# Shaping a minibinder against a DUF3768 domain

We start with a 65-residue minibinder that lays one strand alongside a strand of its target, a DUF3768 domain-containing protein from Alphaproteobacteria, and rests a loop against an arginine-rich helix.

The target: MDASSHEQSTLIRDMNDAFRRTFAGGLVMTTQGVRDLPNDRQRQLLQALRSFNEFSEDNDPYGEHDFGAVTVGDDRFFWKIDYYDTDLAGHSPDATDPAVTRRVMTLMRADEY

The starting binder: HNRIAVITVEPNEGEDIWFVDLYLYYVDDDGNNVRELITSRLPPEDEIGEVVKLSKERALEVLAQ

Backbone model:
Amino acid sequence: MDASSHEQSTLIRDMNDAFRRTFAGGLVMTTQGVRDLPNDRQRQLLQALRSFNEFSEDNDPYGEHDFGAVTVGDDRFFWKIDYYDTDLAGHSPDATDPAVTRRVMTLMRADEY
Amino acid sequence: HNRIAVITVEPNEGEDIWFVDLYLYYVDDDGNNVRELITSRLPPEDEIGEVVKLSKERALEVLAQ
């Protein structure tokens, strides 16, 4: 990986981390299975998501911090960030450029994946 | 075939984010009243307006189908 590719991955990672921690600057979505959770369980899930840092070469090979799994009690959840164009019609043309990218983070139960 | 789209905005108690949900209400082929969650979005307070706008656009798309 050349230095330019590493710089792009670091930039994407920092944007994804900021979005995941604040829920700001992108579109955060939940599935019905997450929305139907009791409020205290939803709050626990959101806290675990904001503080998530369990990235590894196995689950995050490009270092973008765009996917993870979280366990709250006995329930397992996935979260992921996708990069759309500003019309939400297809993939972003350049995930490093927020002017042409709309980030969408989806929270879901593992059995909804 | 009369379907109603409803957007709700609710605070998430103890959090700095809100729920903005889009529901579709209709009667199914068996006569049951159905409430279907189309989207559930979690903006911070200062982004609620933009998220509601997106939810309205999505509602129009769903109702056109």
């Amino acid at each position: 990986m050349d230095a330019s590719s590493h710089e792009q991955s670091t930039l994407i990672r920092d944007m994804n981390d900021a979005f995941r921690r604040t829920f700001a600057g992108g579109l955060v979505m939940t599935t019905q299975g997450v929305r139907d959770l009791p409020n205290d369980r939803q709050r626990q899930l959101l806290q675990a998501l904001r503080s998530f840092n369990e990235f590894s070469e196995d689950n995050d090979p490009y270092g973008e911090h765009d996917f993870g799994a979280v366990t709250v009690g006995d329930d397992r959840f996935f979260w992921k960030i996708d990069y759309y164009d500003t019309d939400l019609a297809g993939h972003s043309p350049d995930a490093t450029d927020p002017a042409v990218t709309r980030r969408v983070m989806t929270l879901m139960r593992a059995d909804e994946y | 075939h009369n379907r109603i789209a409803v957007i709700t905005v609710e605070p998430n108690e103890g959090e700095d984010i809100w729920f903005v949900d889009l529901y579709l209400y209709y009667v199914d082929d068996d006569g049951n009243n159905v409430r279907e969650l189309i989207t559930s979005r979690l903006p911070p307070e200062d982004e609620i307006g933009e998220v509601v706008k997106l939810s309205k656009e999505r509602a129009l798309e769903v109702l056109a189908q």

The binder's Ser40 and Leu42 pair through their backbones with target Thr30 and Val28. Binder Glu10, Phe19 and Asp21 gather around target Arg35, while the loop carrying Glu15 and Asp16 reaches target Arg43 and Arg50.

All structures here are modeled, so take every binding effect as a prediction. Each step is compared with the best design so far, the reference.

## E15R

We begin with E15R, and computed binding goes down sharply. The loop's Glu15 lies against target Arg43, whereas the arginine variant has no reliable placement. Repulsion from this positively charged helix is a likely cause.

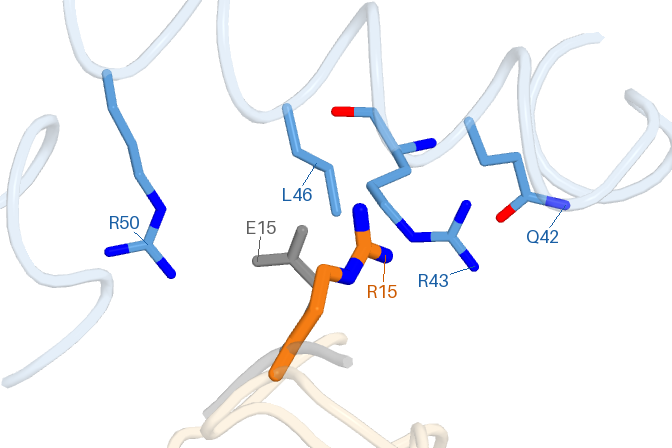
E15R overlaid on the earlier pose, with the old side chain gray, the new one orange, and target Gln42, Arg43, Leu46 and Arg50 blue. The close-ups each come from a single predicted structure, whose polar contacts are dashed; the text counts only contacts that most of the models share.

## L42Y

L42Y is predicted to be very damaging. Leu42, just past the binder's third strand, nestles among target Phe23, Val28 and Thr30. With tyrosine, no convincing complex forms, perhaps because the larger, polar-tipped ring cannot fit.

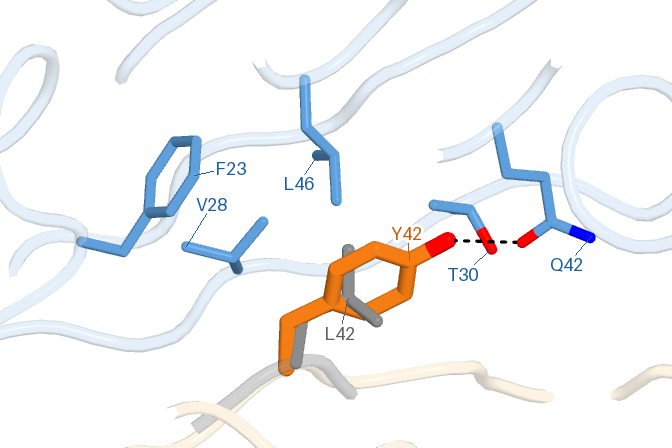
L42Y among target Phe23, Val28 and Thr30.

## F19W

For F19W, the predicted effect is positive. On the binder's second strand, Phe19 touches target Arg35 and Gln42. Tryptophan keeps both and reaches Thr30, while binder Leu42 trades Thr30 for target Leu46. The broader ring seems to fill the space better, and this becomes our reference.

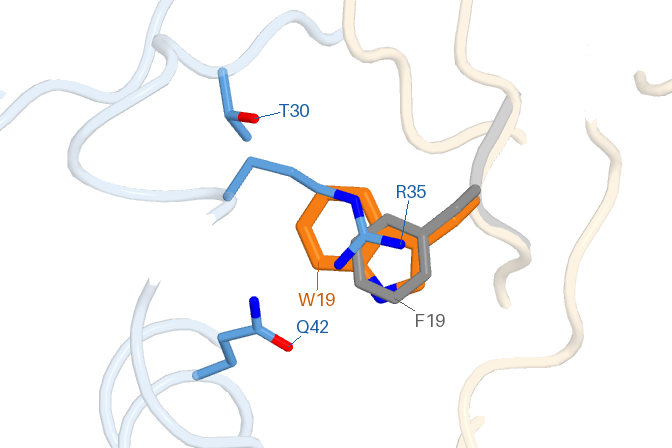
F19W beside target Thr30, Arg35 and Gln42.

## N12L

With N12L, computed binding goes up substantially. In the binder's loop, Asn12 only grazes target Leu46; leucine settles against Arg43, plausibly along its nonpolar stem. Binder Trp19 also gains a hydrogen bond to target Gln42, and binder Ile17 reaches Leu46. We carry N12L forward with F19W.

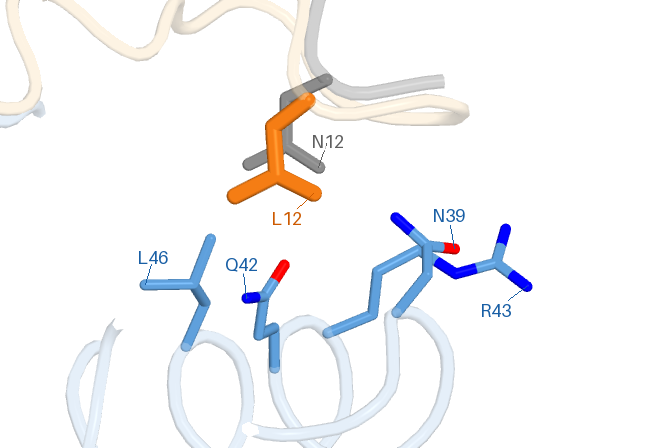
N12L near target Asn39, Gln42, Arg43 and Leu46.

## D16Q+S40Q

The predicted effect of D16Q+S40Q is negative. Binder Gln16 gives up the salt bridge to target Arg50. Gln40 preserves the binder's backbone pairing with target Thr30 but lacks serine's additional hydrogen bond. Either loss could matter.

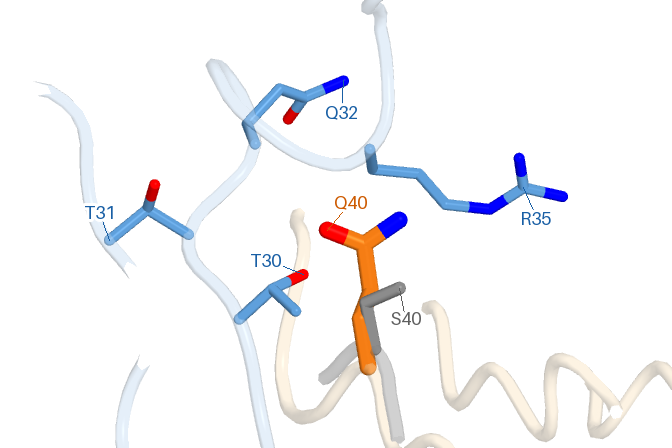
S40Q beside target Thr30, Gln32 and Arg35.

## E15Q+S40L

Next comes E15Q+S40L, and computed binding drops steeply. The pair removes a negative charge beside target Arg43 and a hydroxyl beside target Thr30. The binder's placement becomes uncertain, and we cannot divide the blame.

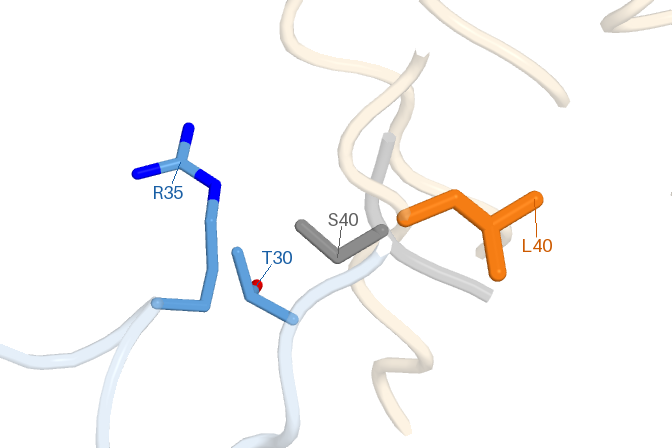
S40L overlaid on the earlier pose, near target Thr30 and Arg35.

## E10W+E13W

E10W+E13W is predicted to be damaging. On the binder's first strand, Trp10 loses glutamate's salt bridge to target Arg35. In the loop, Trp13 turns a glancing contact with target Arg43 into a backbone hydrogen bond, apparently too little compensation.

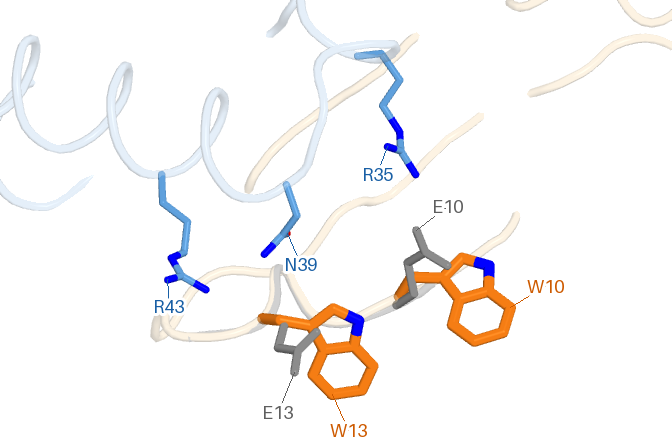
E10W+E13W with target Arg35, Asn39 and Arg43.

## P44L

P44L is predicted to be tolerated, with no clear gain. Either residue in this binder loop rests on target Phe23 and Ala24. Some contacts elsewhere lapse, including binder Asp16's salt bridge, without evident cost. The reference keeps proline.

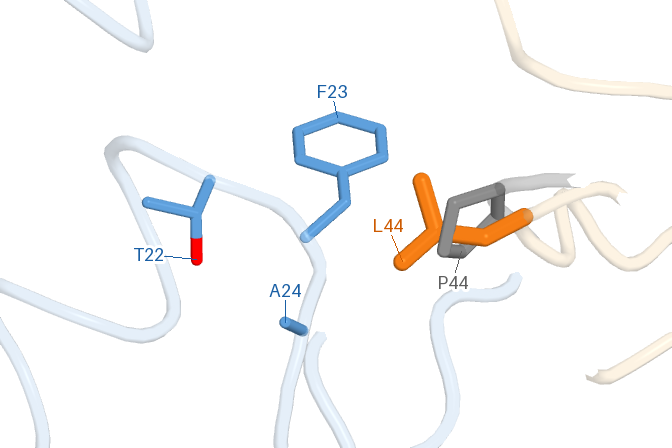
P44L against target Thr22, Phe23 and Ala24.

## Y23S+S40Y

Y23S+S40Y has a strongly negative predicted effect. The binder's Tyr23, on its second strand, merely brushes target Arg35, while its Ser40 bonds to target Thr30. No dependable complex emerges. Crowding at position 40 is plausible, but losing Tyr23 might also unsettle the binder's fold.

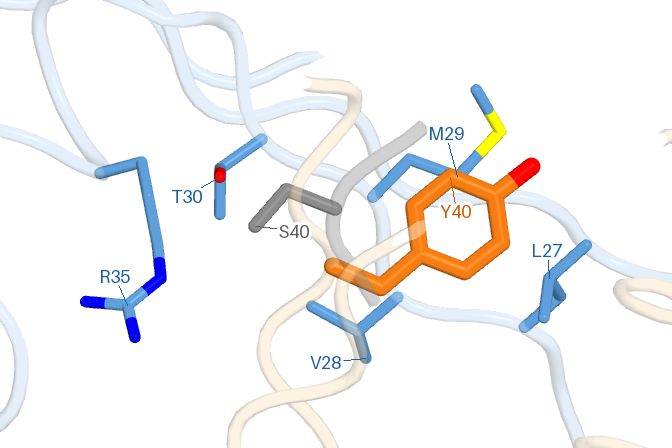
S40Y overlaid on the earlier pose, near target Met29, Thr30 and Arg35.

## I17V

Computed binding holds about level with I17V. Ile17 in the binder's loop touches target Phe23 and Leu46; the shorter valine keeps only Phe23. That Leu46 contact appears dispensable, and the reference stands.

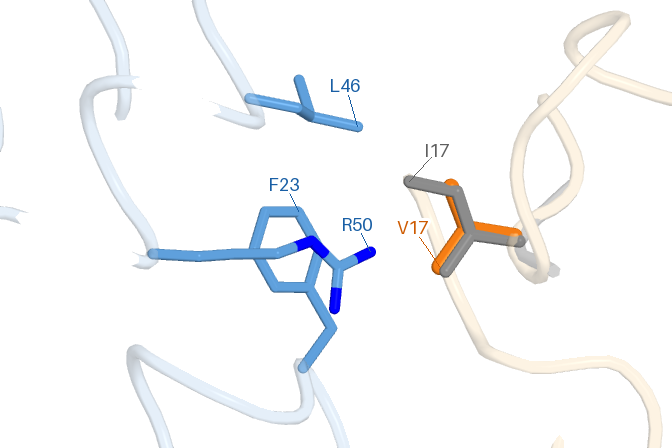
I17V near target Phe23, Leu46 and Arg50.

## L12V+R41D

For L12V+R41D, computed binding goes far down. In the reference, binder Leu12 leans on target Arg43 and binder Arg41 on target Leu27. Shortening one and reversing the other's charge leaves no trustworthy pose, so contacts cannot tell us which matters more.

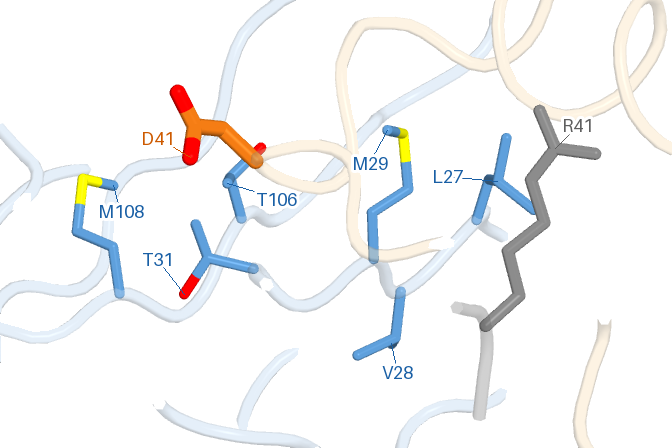
R41D overlaid on the earlier pose, near target Leu27, Val28 and Met29.

## S40F

S40F is predicted to be severely damaging. Serine hydrogen-bonds to target Thr30 where the strands pair, and with phenylalanine the binder finds no settled position. Here the change stands alone, suggesting that this site needs smallness, a hydroxyl, or both.

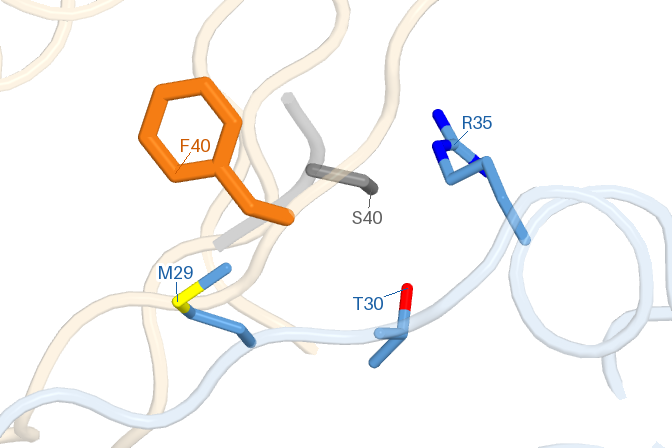
S40F overlaid on the earlier pose, beside target Met29, Thr30 and Arg35.

## L42Y with Leu12 and Trp19 present

On the current reference, L42Y has a strongly negative predicted effect. Leucine's fit against target Phe23, Val28 and Thr30 again gives way to an uncertain pose. The retained changes apparently make no room for tyrosine.

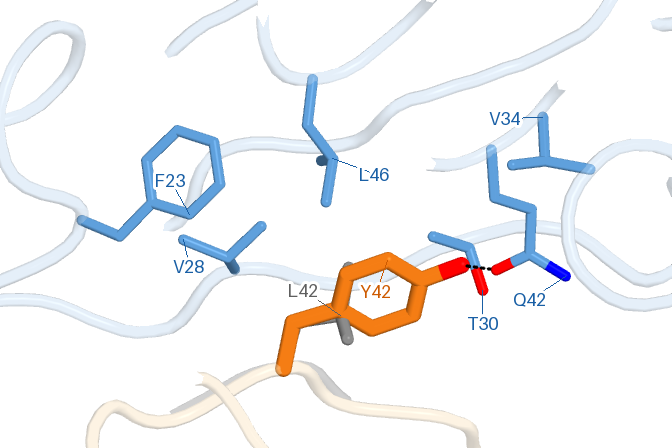
L42Y with target Phe23, Val28, Thr30 and Val34.

## E47Q

The predicted effect of E47Q is roughly neutral. On the binder's helix, Glu47 touches target Ala24 and hydrogen-bonds to the backbone of Gly25. Glutamine bonds to target Gly26 instead, so the charge seems unnecessary. We keep the reference.

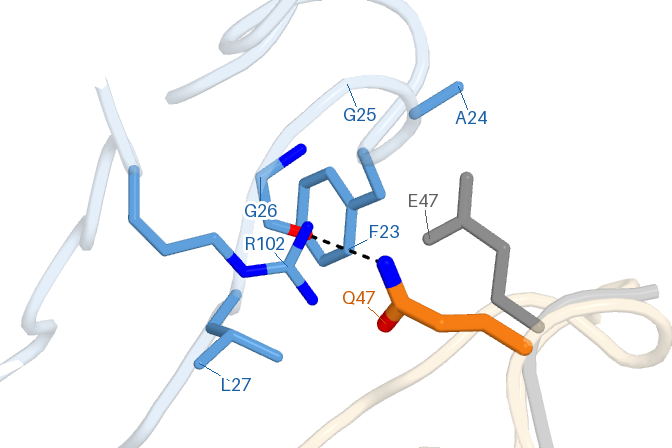
E47Q beside target Ala24, Gly25 and Gly26.

## I17L

I17L leaves computed binding essentially unchanged. Like valine, leucine retains target Phe23 and lets go of Leu46. This position seems to accept several aliphatic shapes, and isoleucine stays.

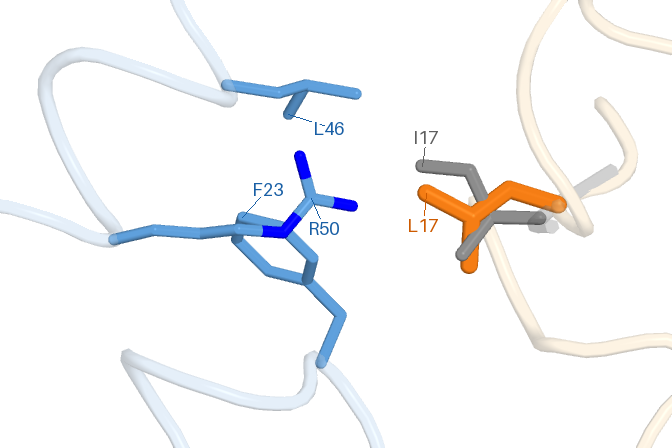
I17L near target Phe23, Leu46 and Arg50.

## E10R+W19F

With E10R+W19F, computed binding goes down heavily. Binder Arg10 puts a like charge beside target Arg35, replacing a salt bridge. Binder Phe19 keeps Arg35 but loses tryptophan's contacts with target Thr30 and Gln42. Both changes probably contribute.

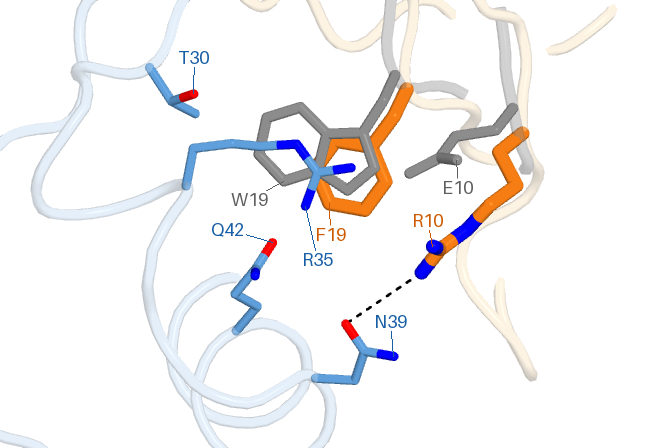
E10R+W19F around target Thr30, Arg35 and Gln42.

## R41H+P44L

R41H+P44L is predicted to be advantageous. On the binder's third strand, His41 meets target Met29, where arginine met Leu27. Binder Leu44 keeps proline's partners, target Phe23 and Ala24. Since P44L alone is neutral, the gain presumably comes from histidine or from the combination. Both enter the reference.

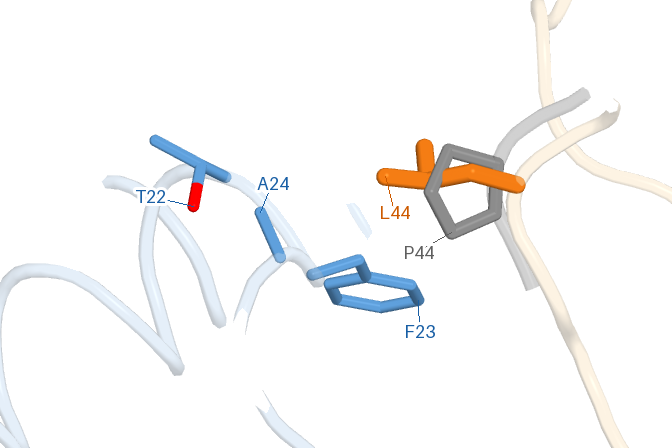
P44L beside target Thr22, Phe23 and Ala24.

## E15A+E47A

For E15A+E47A, the predicted effect is strongly negative. In this reference, binder Glu15 lies against target Arg43 and Leu46 and forms a salt bridge with Arg50, while binder Glu47 hardly engages. The variant cannot be placed reliably. Losing Glu15 is the likelier cause, though this pair does not isolate it.

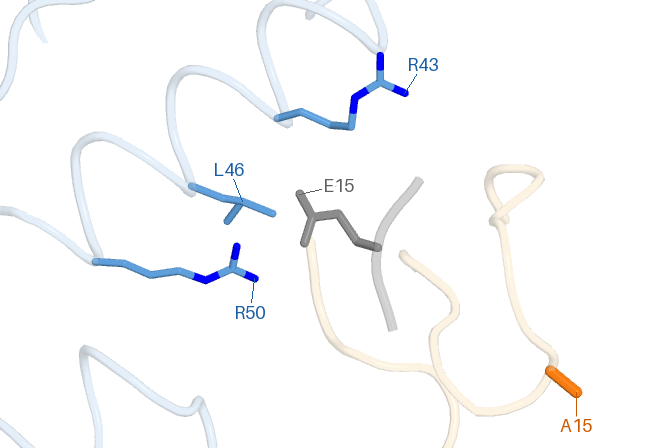
E15A overlaid on the earlier pose, near target Arg43, Leu46 and Arg50.

## What this target wants

The best design overall carries N12L+F19W+R41H+P44L. Its predicted binding is far better than the start's, and its interface is modeled with confidence.

Its sequence: HNRIAVITVEPLEGEDIWWVDLYLYYVDDDGNNVRELITSHLPLEDEIGEVVKLSKERALEVLAQ

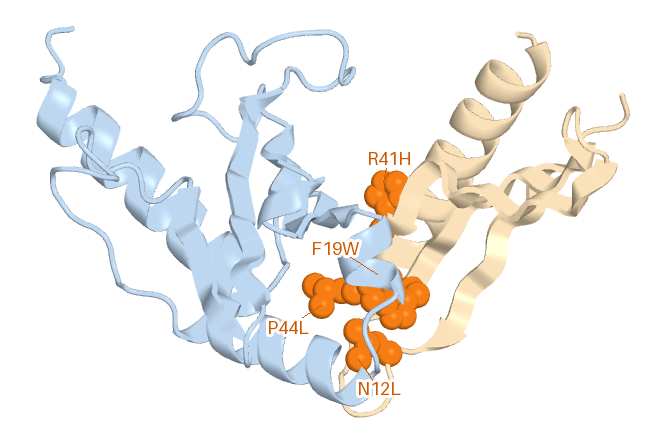
The final complex, with the target pale blue, the binder pale orange, and side chains that differ from the start as orange spheres.

The predictions favor a close strand pairing, with the binder's small, hydrogen-bonding Ser40 against target Thr30 and its aliphatic Leu42 against target Phe23 and Val28. Nearby, they favor binder His41 together with Leu44.

Around the target's arginines, they favor both packing and negative charge. The binder's broad Trp19 covers target Thr30, Arg35 and Gln42, and its nonpolar Leu12 lies on target Arg43. Binder Glu15 pairs with target Arg50, while binder Glu10 and Asp21 pair with Arg35, although Asp21 is never varied. There is more freedom at binder position 17, which accepts valine or leucine, and at 47, which accepts glutamine.

What should we avoid? The predictions disfavor tyrosine at binder position 42, bulk at 40, and positive charge at 15 and probably 10. Every variant that gives up Glu10, Glu15 or Ser40 fares worse in the models, though most of those carry a second change.